Side-chain substitutions in an antibody Fv modelled against an AsnC/Lrp domain protein

The target was the transcription regulator AsnC/Lrp ligand binding domain-containing protein of the Streptomyces violaceusniger group.

Target sequence: MIHAVVLISVRDESAIGAVARRVETSVHVNYVQAVRGSYNVMALVNVASHAELAFLTGIECERTEGVKDIVTHIVSCSLEGCACEPELGWLFRD

Starting Fv, with VH and VL each numbered sequentially: VH: EVQLVESGGGLVQPGGSLRLSCAASGYTIKFFKINWVRQAPGKGLEWVGDIFLFFGFTNYNQNFKDRFTISRDKSKNTAYLQMNSLRAEDTAVYYCAREERNKNGRRLAMYWGQGTLVTVSS VL: DIQMTQSPSSLSASVGDRVTITCRASESVGDDLFVDLNWFQQKPGKAPKLLIYSASKLKSGVPSRFSGSGSGTDFTLTISSLQPEDFATYYCHQDWSIDEAFGQGTKVEIK

The predicted pose of the binder on its target:
Amino acid sequence: MIHAVVLISVRDESAIGAVARRVETSVHVNYVQAVRGSYNVMALVNVASHAELAFLTGIECERTEGVKDIVTHIVSCSLEGCACEPELGWLFRD
Amino acid sequence: EVQLVESGGGLVQPGGSLRLSCAASGYTIKFFKINWVRQAPGKGLEWVGDIFLFFGFTNYNQNFKDRFTISRDKSKNTAYLQMNSLRAEDTAVYYCAREERNKNGRRLAMYWGQGTLVTVSS
Amino acid sequence: DIQMTQSPSSLSASVGDRVTITCRASESVGDDLFVDLNWFQQKPGKAPKLLIYSASKLKSGVPSRFSGSGSGTDFTLTISSLQPEDFATYYCHQDWSIDEAFGQGTKVEIK
């Protein structure tokens, strides 16, 4: 399994709710959080392959109306029990 | 099973500060948001802000962002509301509440604590 | 910020009556696929309790006499046959935007 953090920016703040809700519909998405900052929607994802990750990010996320940009960070451990949270903290600074 | 317990309320003078705590227990899911909501006596509910407990990022009702700070101690499963420069109109019961999510991560509900009273009076 | 306005502010009704409460948002709290409009019940001295989420979906364990409807900016909570335990204050709430908001509340009193 591949665990990743997908960071999404929107073209304007009015799109945050719609983007977050649409991203939540994917079966690969474990958690979605809307925030203010350089990125506006954070999704925690779990996929079986790099091909599934590319489909999730390239088709499901990038083609969602209102999405400006996406950055994906593959993590080496499970987010549910992982002590690697210090390595992720920089992704969510204000 | 899920419990949220607010504490730290009390009487404080105008211009003073107070830190509220929201201790969370009974969780089996590590990724959740804690909301702070207040209710002045005889008034309605007012959203104060939130924190994503795992990652620590926050959102604020703009009316409070200059005076209130939300933080957490992840090791204690506790969120904090630091209130500074308190005014009489900040007198309220302060609740913490957390999202309930289904197996697919969809938001369903909020679990609420019992509330803690803050009184700002000379 | 999205302002939420409830009507009426209070009402009195008898057991068995049909009660309707409305909530209007200053801007849409959803789109063509999703809606983030919730209804809470609060009894004196208690924390709020969720009744309805996503405008019309009943929270598990909530009696079926409660229902919600509406879309866009206009929403309704209905109690089809008011019971003595339903005397409370009811709040609409939106969590579509990052800045969440509640309506001012509707107090329901039993005659």

All structures and binding effects here are model predictions, and experiments might show otherwise.

The first mutant combined VH F32W, at a residue that grazed target Y31, with VL D99T, at one that formed a salt bridge with target R36. The pair likely made the Fv a looser binder than the starting design, which remained the running best. No reliable pose emerged. Threonine cannot form that salt bridge, although the bulkier tryptophan may also have contributed.

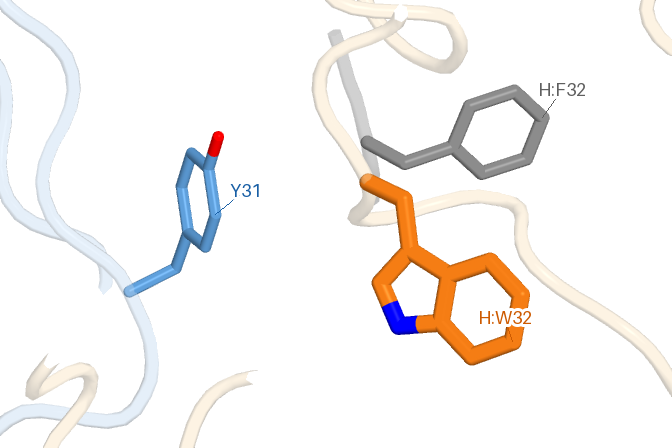
VH F32W beside target Y31, with the old side chain in gray, the new in orange and target residues in blue. Only one of the repeated predictions is pictured each time, with dashes for its possible hydrogen bonds; the text follows the consensus of the predictions, so the two can differ.

The next mutant carried VH K33R, F57L and G105A with VL F34L. VH K33 had lightly touched target Y31 and Q33, and VH G105 target E24 and N30. VH F57 had packed against target V35, M42 and F92, and VL F34 against target helix residues R21, R22 and T25. Weaker binding was predicted. The pose was uncertain, but replacing two rings with leucine plausibly cost packing surface.

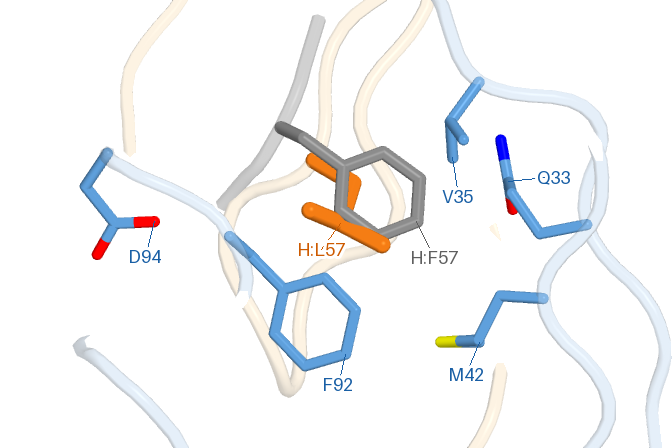
VH F57L with target Q33, V35, M42, F92 and D94.

VH F55W enlarged a ring lying against target M42, L44, L88 and F92, while VH T58E changed a residue without steady contact. Modelled binding was essentially unaltered. The tryptophan kept those neighbours and reached target Q33, and VH F54 gained target G81 and C82. This hydrophobic patch apparently accommodated a larger ring without rewarding it, and neither substitution was retained.

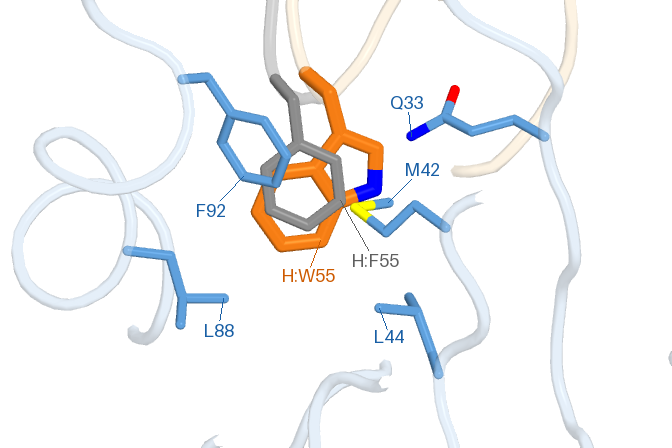
VH F55W with target Q33, M42, L44, L88 and F92.

VL D36F and D99G replaced the aspartates paired with target R21 and R36, respectively. Together they likely made the Fv a much looser binder. No dependable pose was obtained, and the probable cost was leaving both arginines without these acidic partners.

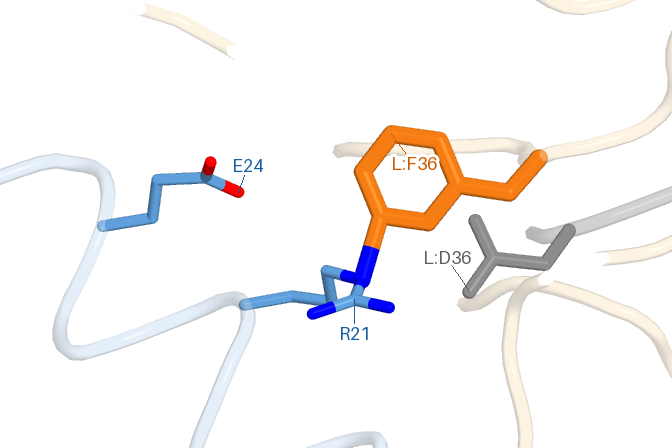
VL D36F with target R21 and E24.

VH F31Y and R107E were then combined with VL D31Y and D95Q. VH F31 had packed against target Y31, L44, L79 and E80, and VL D31 had paired with target R22. Near target R21 lay the like-charged VH R107 and, in marginal contact, VL D95. This mutant was expected to bind far less tightly. It could not be placed reliably, leaving the lost R22 salt bridge as one possible cause.

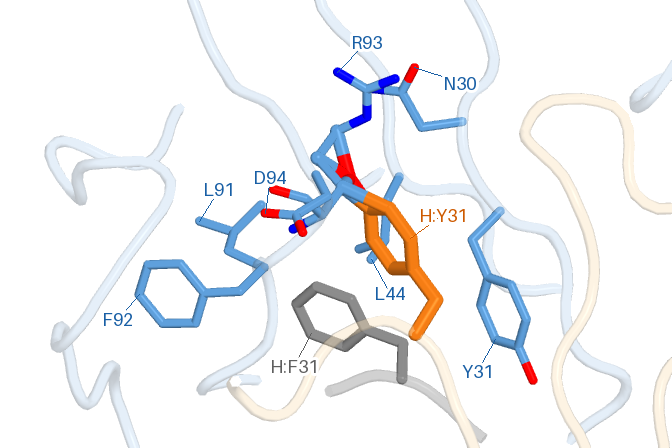
VH F31Y with target N30, Y31, L44 and L91 to D94.

VH F31I alone exchanged the ring contacting target Y31, L44, L79 and E80 for a branched aliphatic group. Predicted binding was about the same, and the substitution was set aside. The isoleucine made no steady contact, VH K30 lost its hydrogen bond to the target E80 backbone, and VH F52 left target M42. These contacts evidently added little in the model.

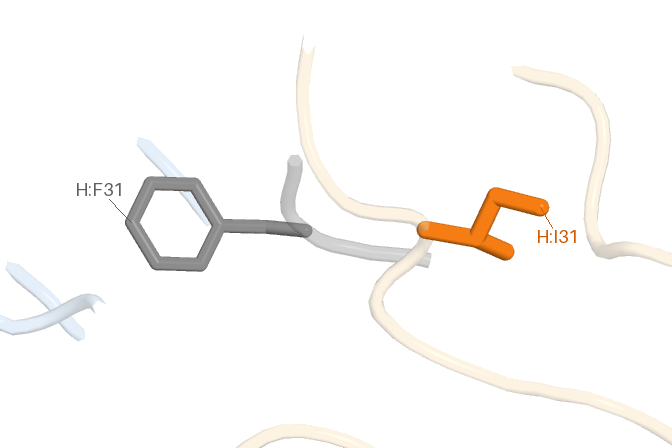
VH F31I, with the old binder overlaid on the new pose and no target residue near enough to draw.

VH A109S altered a residue with no stable target contact, and VL D95S one at the fringe of target R21. The pair likely gave a tighter binder, which became the running best. Neither serine gained a contact, but VH R107 no longer sat near target R21, VH R101 left target Y31, and VH F54 reached target C84. Relief of charge repulsion may have helped, though neither substitution could be credited separately.

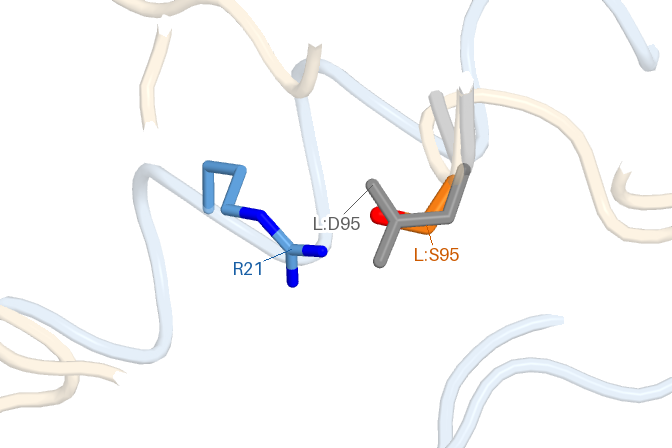
VL D95S beside target R21.

VH F31Y and K33S, at residues bordering target Y31, were tested with VL F34L and W96Q, whose rings covered the target helix at R21, R22 and T25 and at G17 and A18, respectively. Far weaker binding than the running best was expected. The pose was unresolved. Small helical residues such as glycine and alanine leave a flat surface for a ring, so losing the tryptophan may have mattered.

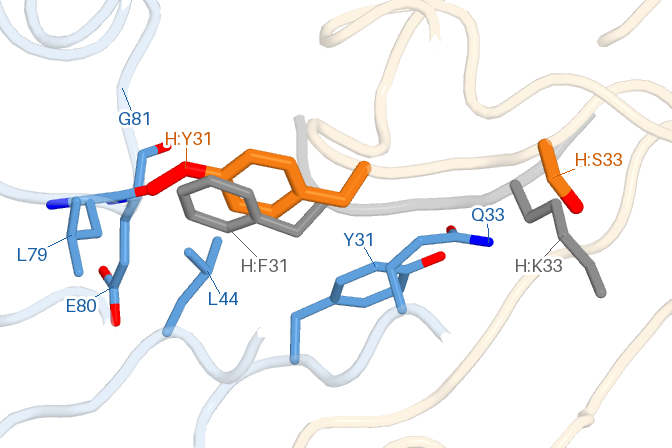
VH F31Y and K33S with target Y31, Q33, L44 and L79 to G81.

Another mutant joined VH K30E and F55Y to VL F34Y and D36E. VH K30 had brushed target E80, VH F55 had contacted target M42, L44 and L88, VL F34 had lain on the helix, and VL D36 had paired with target R21. Computed binding was greatly reduced, with no trustworthy pose. Possible causes included an acid beside E80, hydroxyls at packed surfaces and an overlong partner for R21.

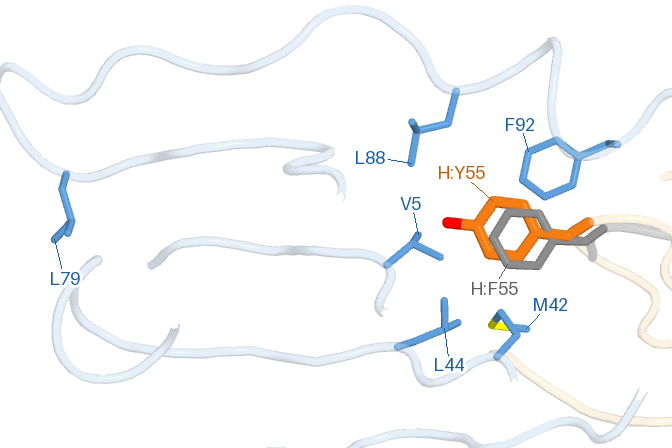
VH F55Y with target V5, M42, L44, L79, L88 and F92.

VL F34Q and I98Q placed amides at residues that had packed, respectively, on the helix and on target I16, A34, V35 and R36. They likely made the Fv a far looser binder. No pose was well supported, and glutamine was presumably too polar for one or both sites.

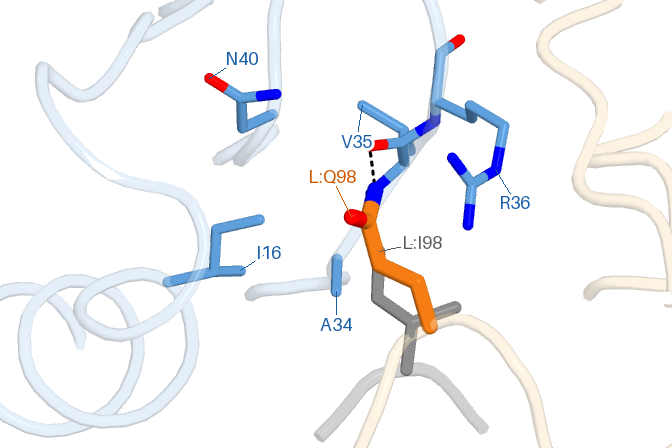
VL I98Q with target I16, A34, V35, R36 and N40.

VH K30N and N104W changed peripheral residues near target E80 and near target E24 and T25, respectively. They were accompanied by VL D31E, at a salt bridge to target R22, and VL W96L, over target G17 and A18. The mutant was predicted to bind much less tightly. Without a reliable pose the cause remained open, although leucine would cover less helix than tryptophan.

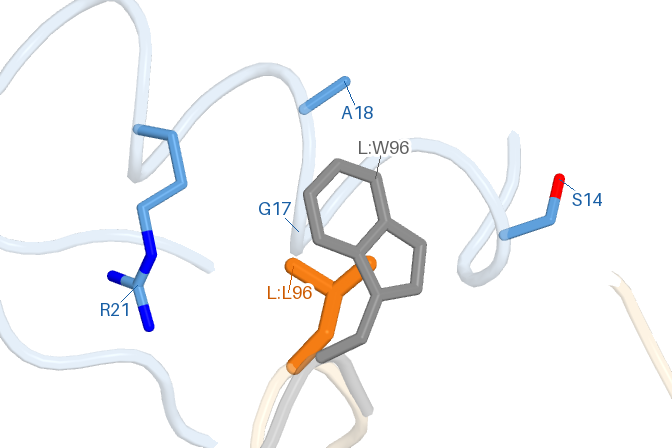
VL W96L, overlaid on the earlier design's pose, with target S14, G17, A18 and R21.

VH F31Y was then examined alone, adding a hydroxyl to the ring against target Y31, L44, L79 and E80. Modelled binding was roughly unaltered, and the tyrosine was not kept. It preserved the packing and hydrogen-bonded to the backbone of target L79 and E80, perhaps merely replacing bonds to water. By itself it was therefore unlikely to explain the earlier losses in mutants containing it.

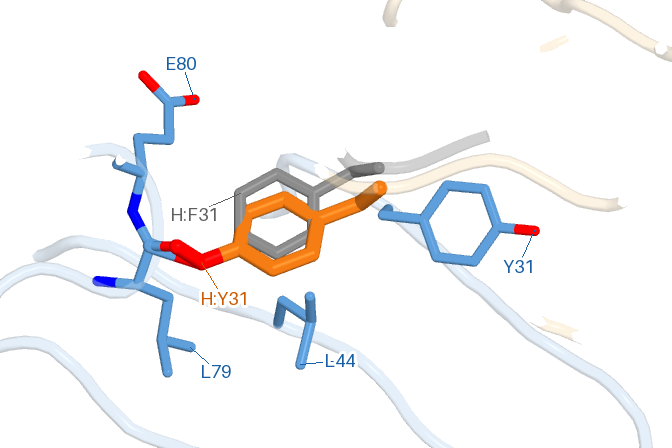
VH F31Y with target Y31, L44, L79 and E80.

VL S97G removed a side chain that had no steady target contact. This likely produced a tighter binder, and it became the running best. The glycine lightly touched target I16, G17 and A34, and VH K103 gained a hydrogen bond to the target V27 backbone, while some VH aromatic contacts rearranged. Glycine's small size or flexibility may have let the VL loop settle closer.

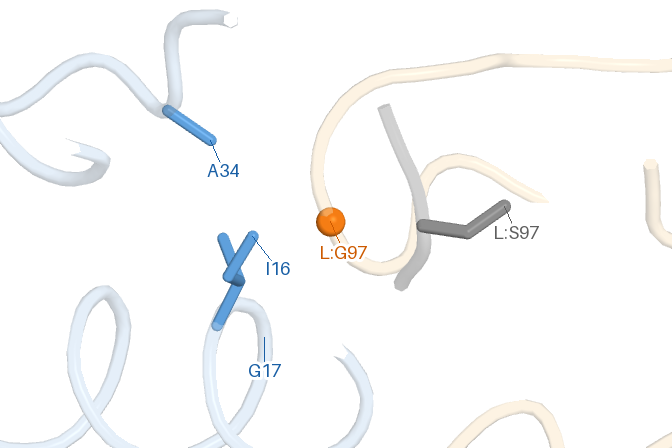
VL S97G with target I16, G17 and A34.

VH I29S, F31I and F52N were introduced with VL I98L. VH I29 had lacked steady contact, VH F31 had packed on target N30, Y31, L44 and L79, and VH F52 on target Y31, M42 and L44. VL I98 had rested against target I16 and A34 to R36. Tighter binding was predicted, and all four were carried into the running best. In a shifted pose, VH S29 hydrogen-bonded to target E80 and VH N52 to target Y31 and Q33. VH I31 packed on target Y31 and E80, VL L98 kept the isoleucine's neighbours, and VH F54 gained target F92 while VH F55 gained target M42 and L91. Polar pairing and repacking may both have helped, but no substitution's share was isolated.

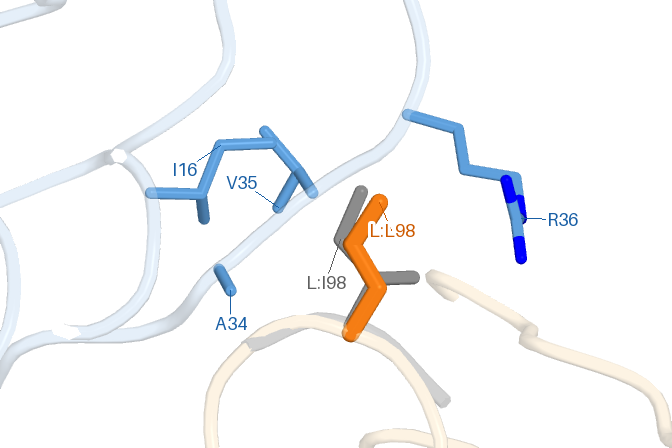
VL I98L with target I16, A34, V35 and R36.

VH N59Y and K103N replaced residues hydrogen-bonded, respectively, to target R36 and to the backbone of target S26, V27 and V29. With them came VL F34D, on the helix, and VL G97S, restoring serine near target I16, G17 and A34. Computed binding was sharply reduced, and the pose was indeterminate. Asparagine was probably too short to replace the lysine, and the other substitutions may have compounded this.

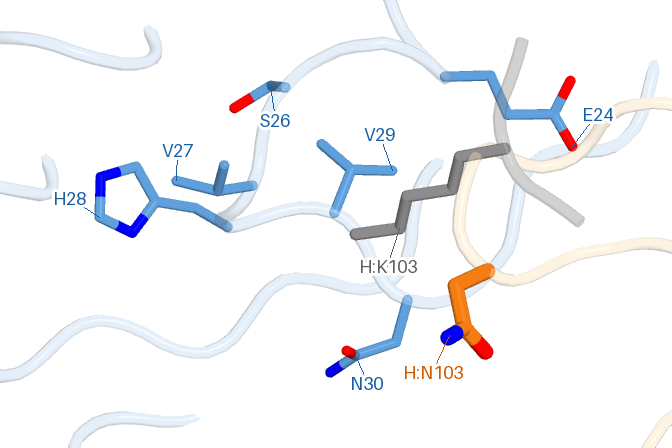
VH K103N, overlaid on the earlier design's pose, with target E24 and S26 to N30.

VL G97A added a methyl group to the residue skirting target I16, G17 and A34. It likely made the Fv a looser binder than the running best. The alanine held no steady contact, and VH K33 lost its packing on target Q33. As with serine, even a small side chain seemed to hinder the loop's approach.

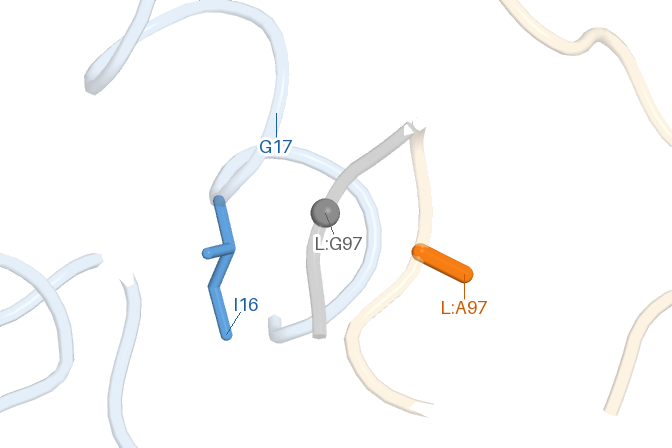
VL G97A with target I16 and G17.

The best design overall, predicted to bind far better than the start, carried VH I29S, F31I, F52N and A109S with VL D95S, S97G and I98L.

Final sequence: VH: EVQLVESGGGLVQPGGSLRLSCAASGYTSKIFKINWVRQAPGKGLEWVGDINLFFGFTNYNQNFKDRFTISRDKSKNTAYLQMNSLRAEDTAVYYCAREERNKNGRRLSMYWGQGTLVTVSS VL: DIQMTQSPSSLSASVGDRVTITCRASESVGDDLFVDLNWFQQKPGKAPKLLIYSASKLKSGVPSRFSGSGSGTDFTLTISSLQPEDFATYYCHQSWGLDEAFGQGTKVEIK

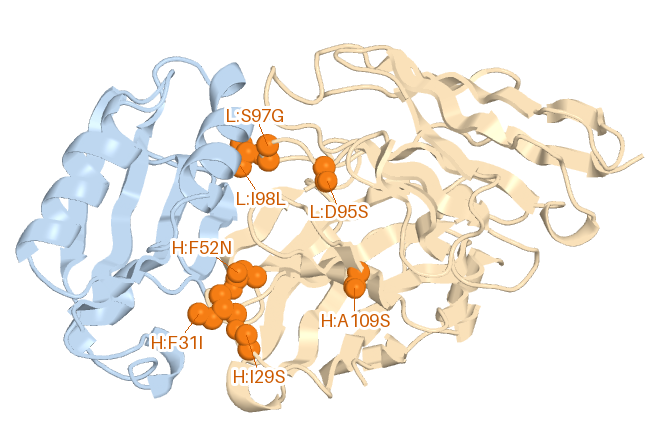
The final complex, with the target pale blue, the binder pale orange and side chains differing from the start as orange spheres.

On the VL side, the predictions favored acids facing the target's arginines: VL D31 and D32 at R22, VL D36 at R21 and VL D99 at R36. They also favored aromatic VL F34 and W96 on the helix, glycine at VL 97 and an aliphatic residue at VL 98. On the VH side, the preferred design set VH F54, F55 and F57 on the hydrophobic surface around target M42, L44, L79 and F92. Its polar contacts joined VH S29 to target E80, VH N52 to target Y31 and Q33, VH N59 to target R36, VH R72 to target D94, and VH K103 to the backbone of the target S26 to V29 loop. VH 31 tolerated phenylalanine, tyrosine or isoleucine.

The predictions argued against a side chain at VL 97, against removing the VL acids that paired with arginine, and against shrinking the helix-facing rings or making them polar. Only the first of these rested on single substitutions; the others were inferred from combined changes.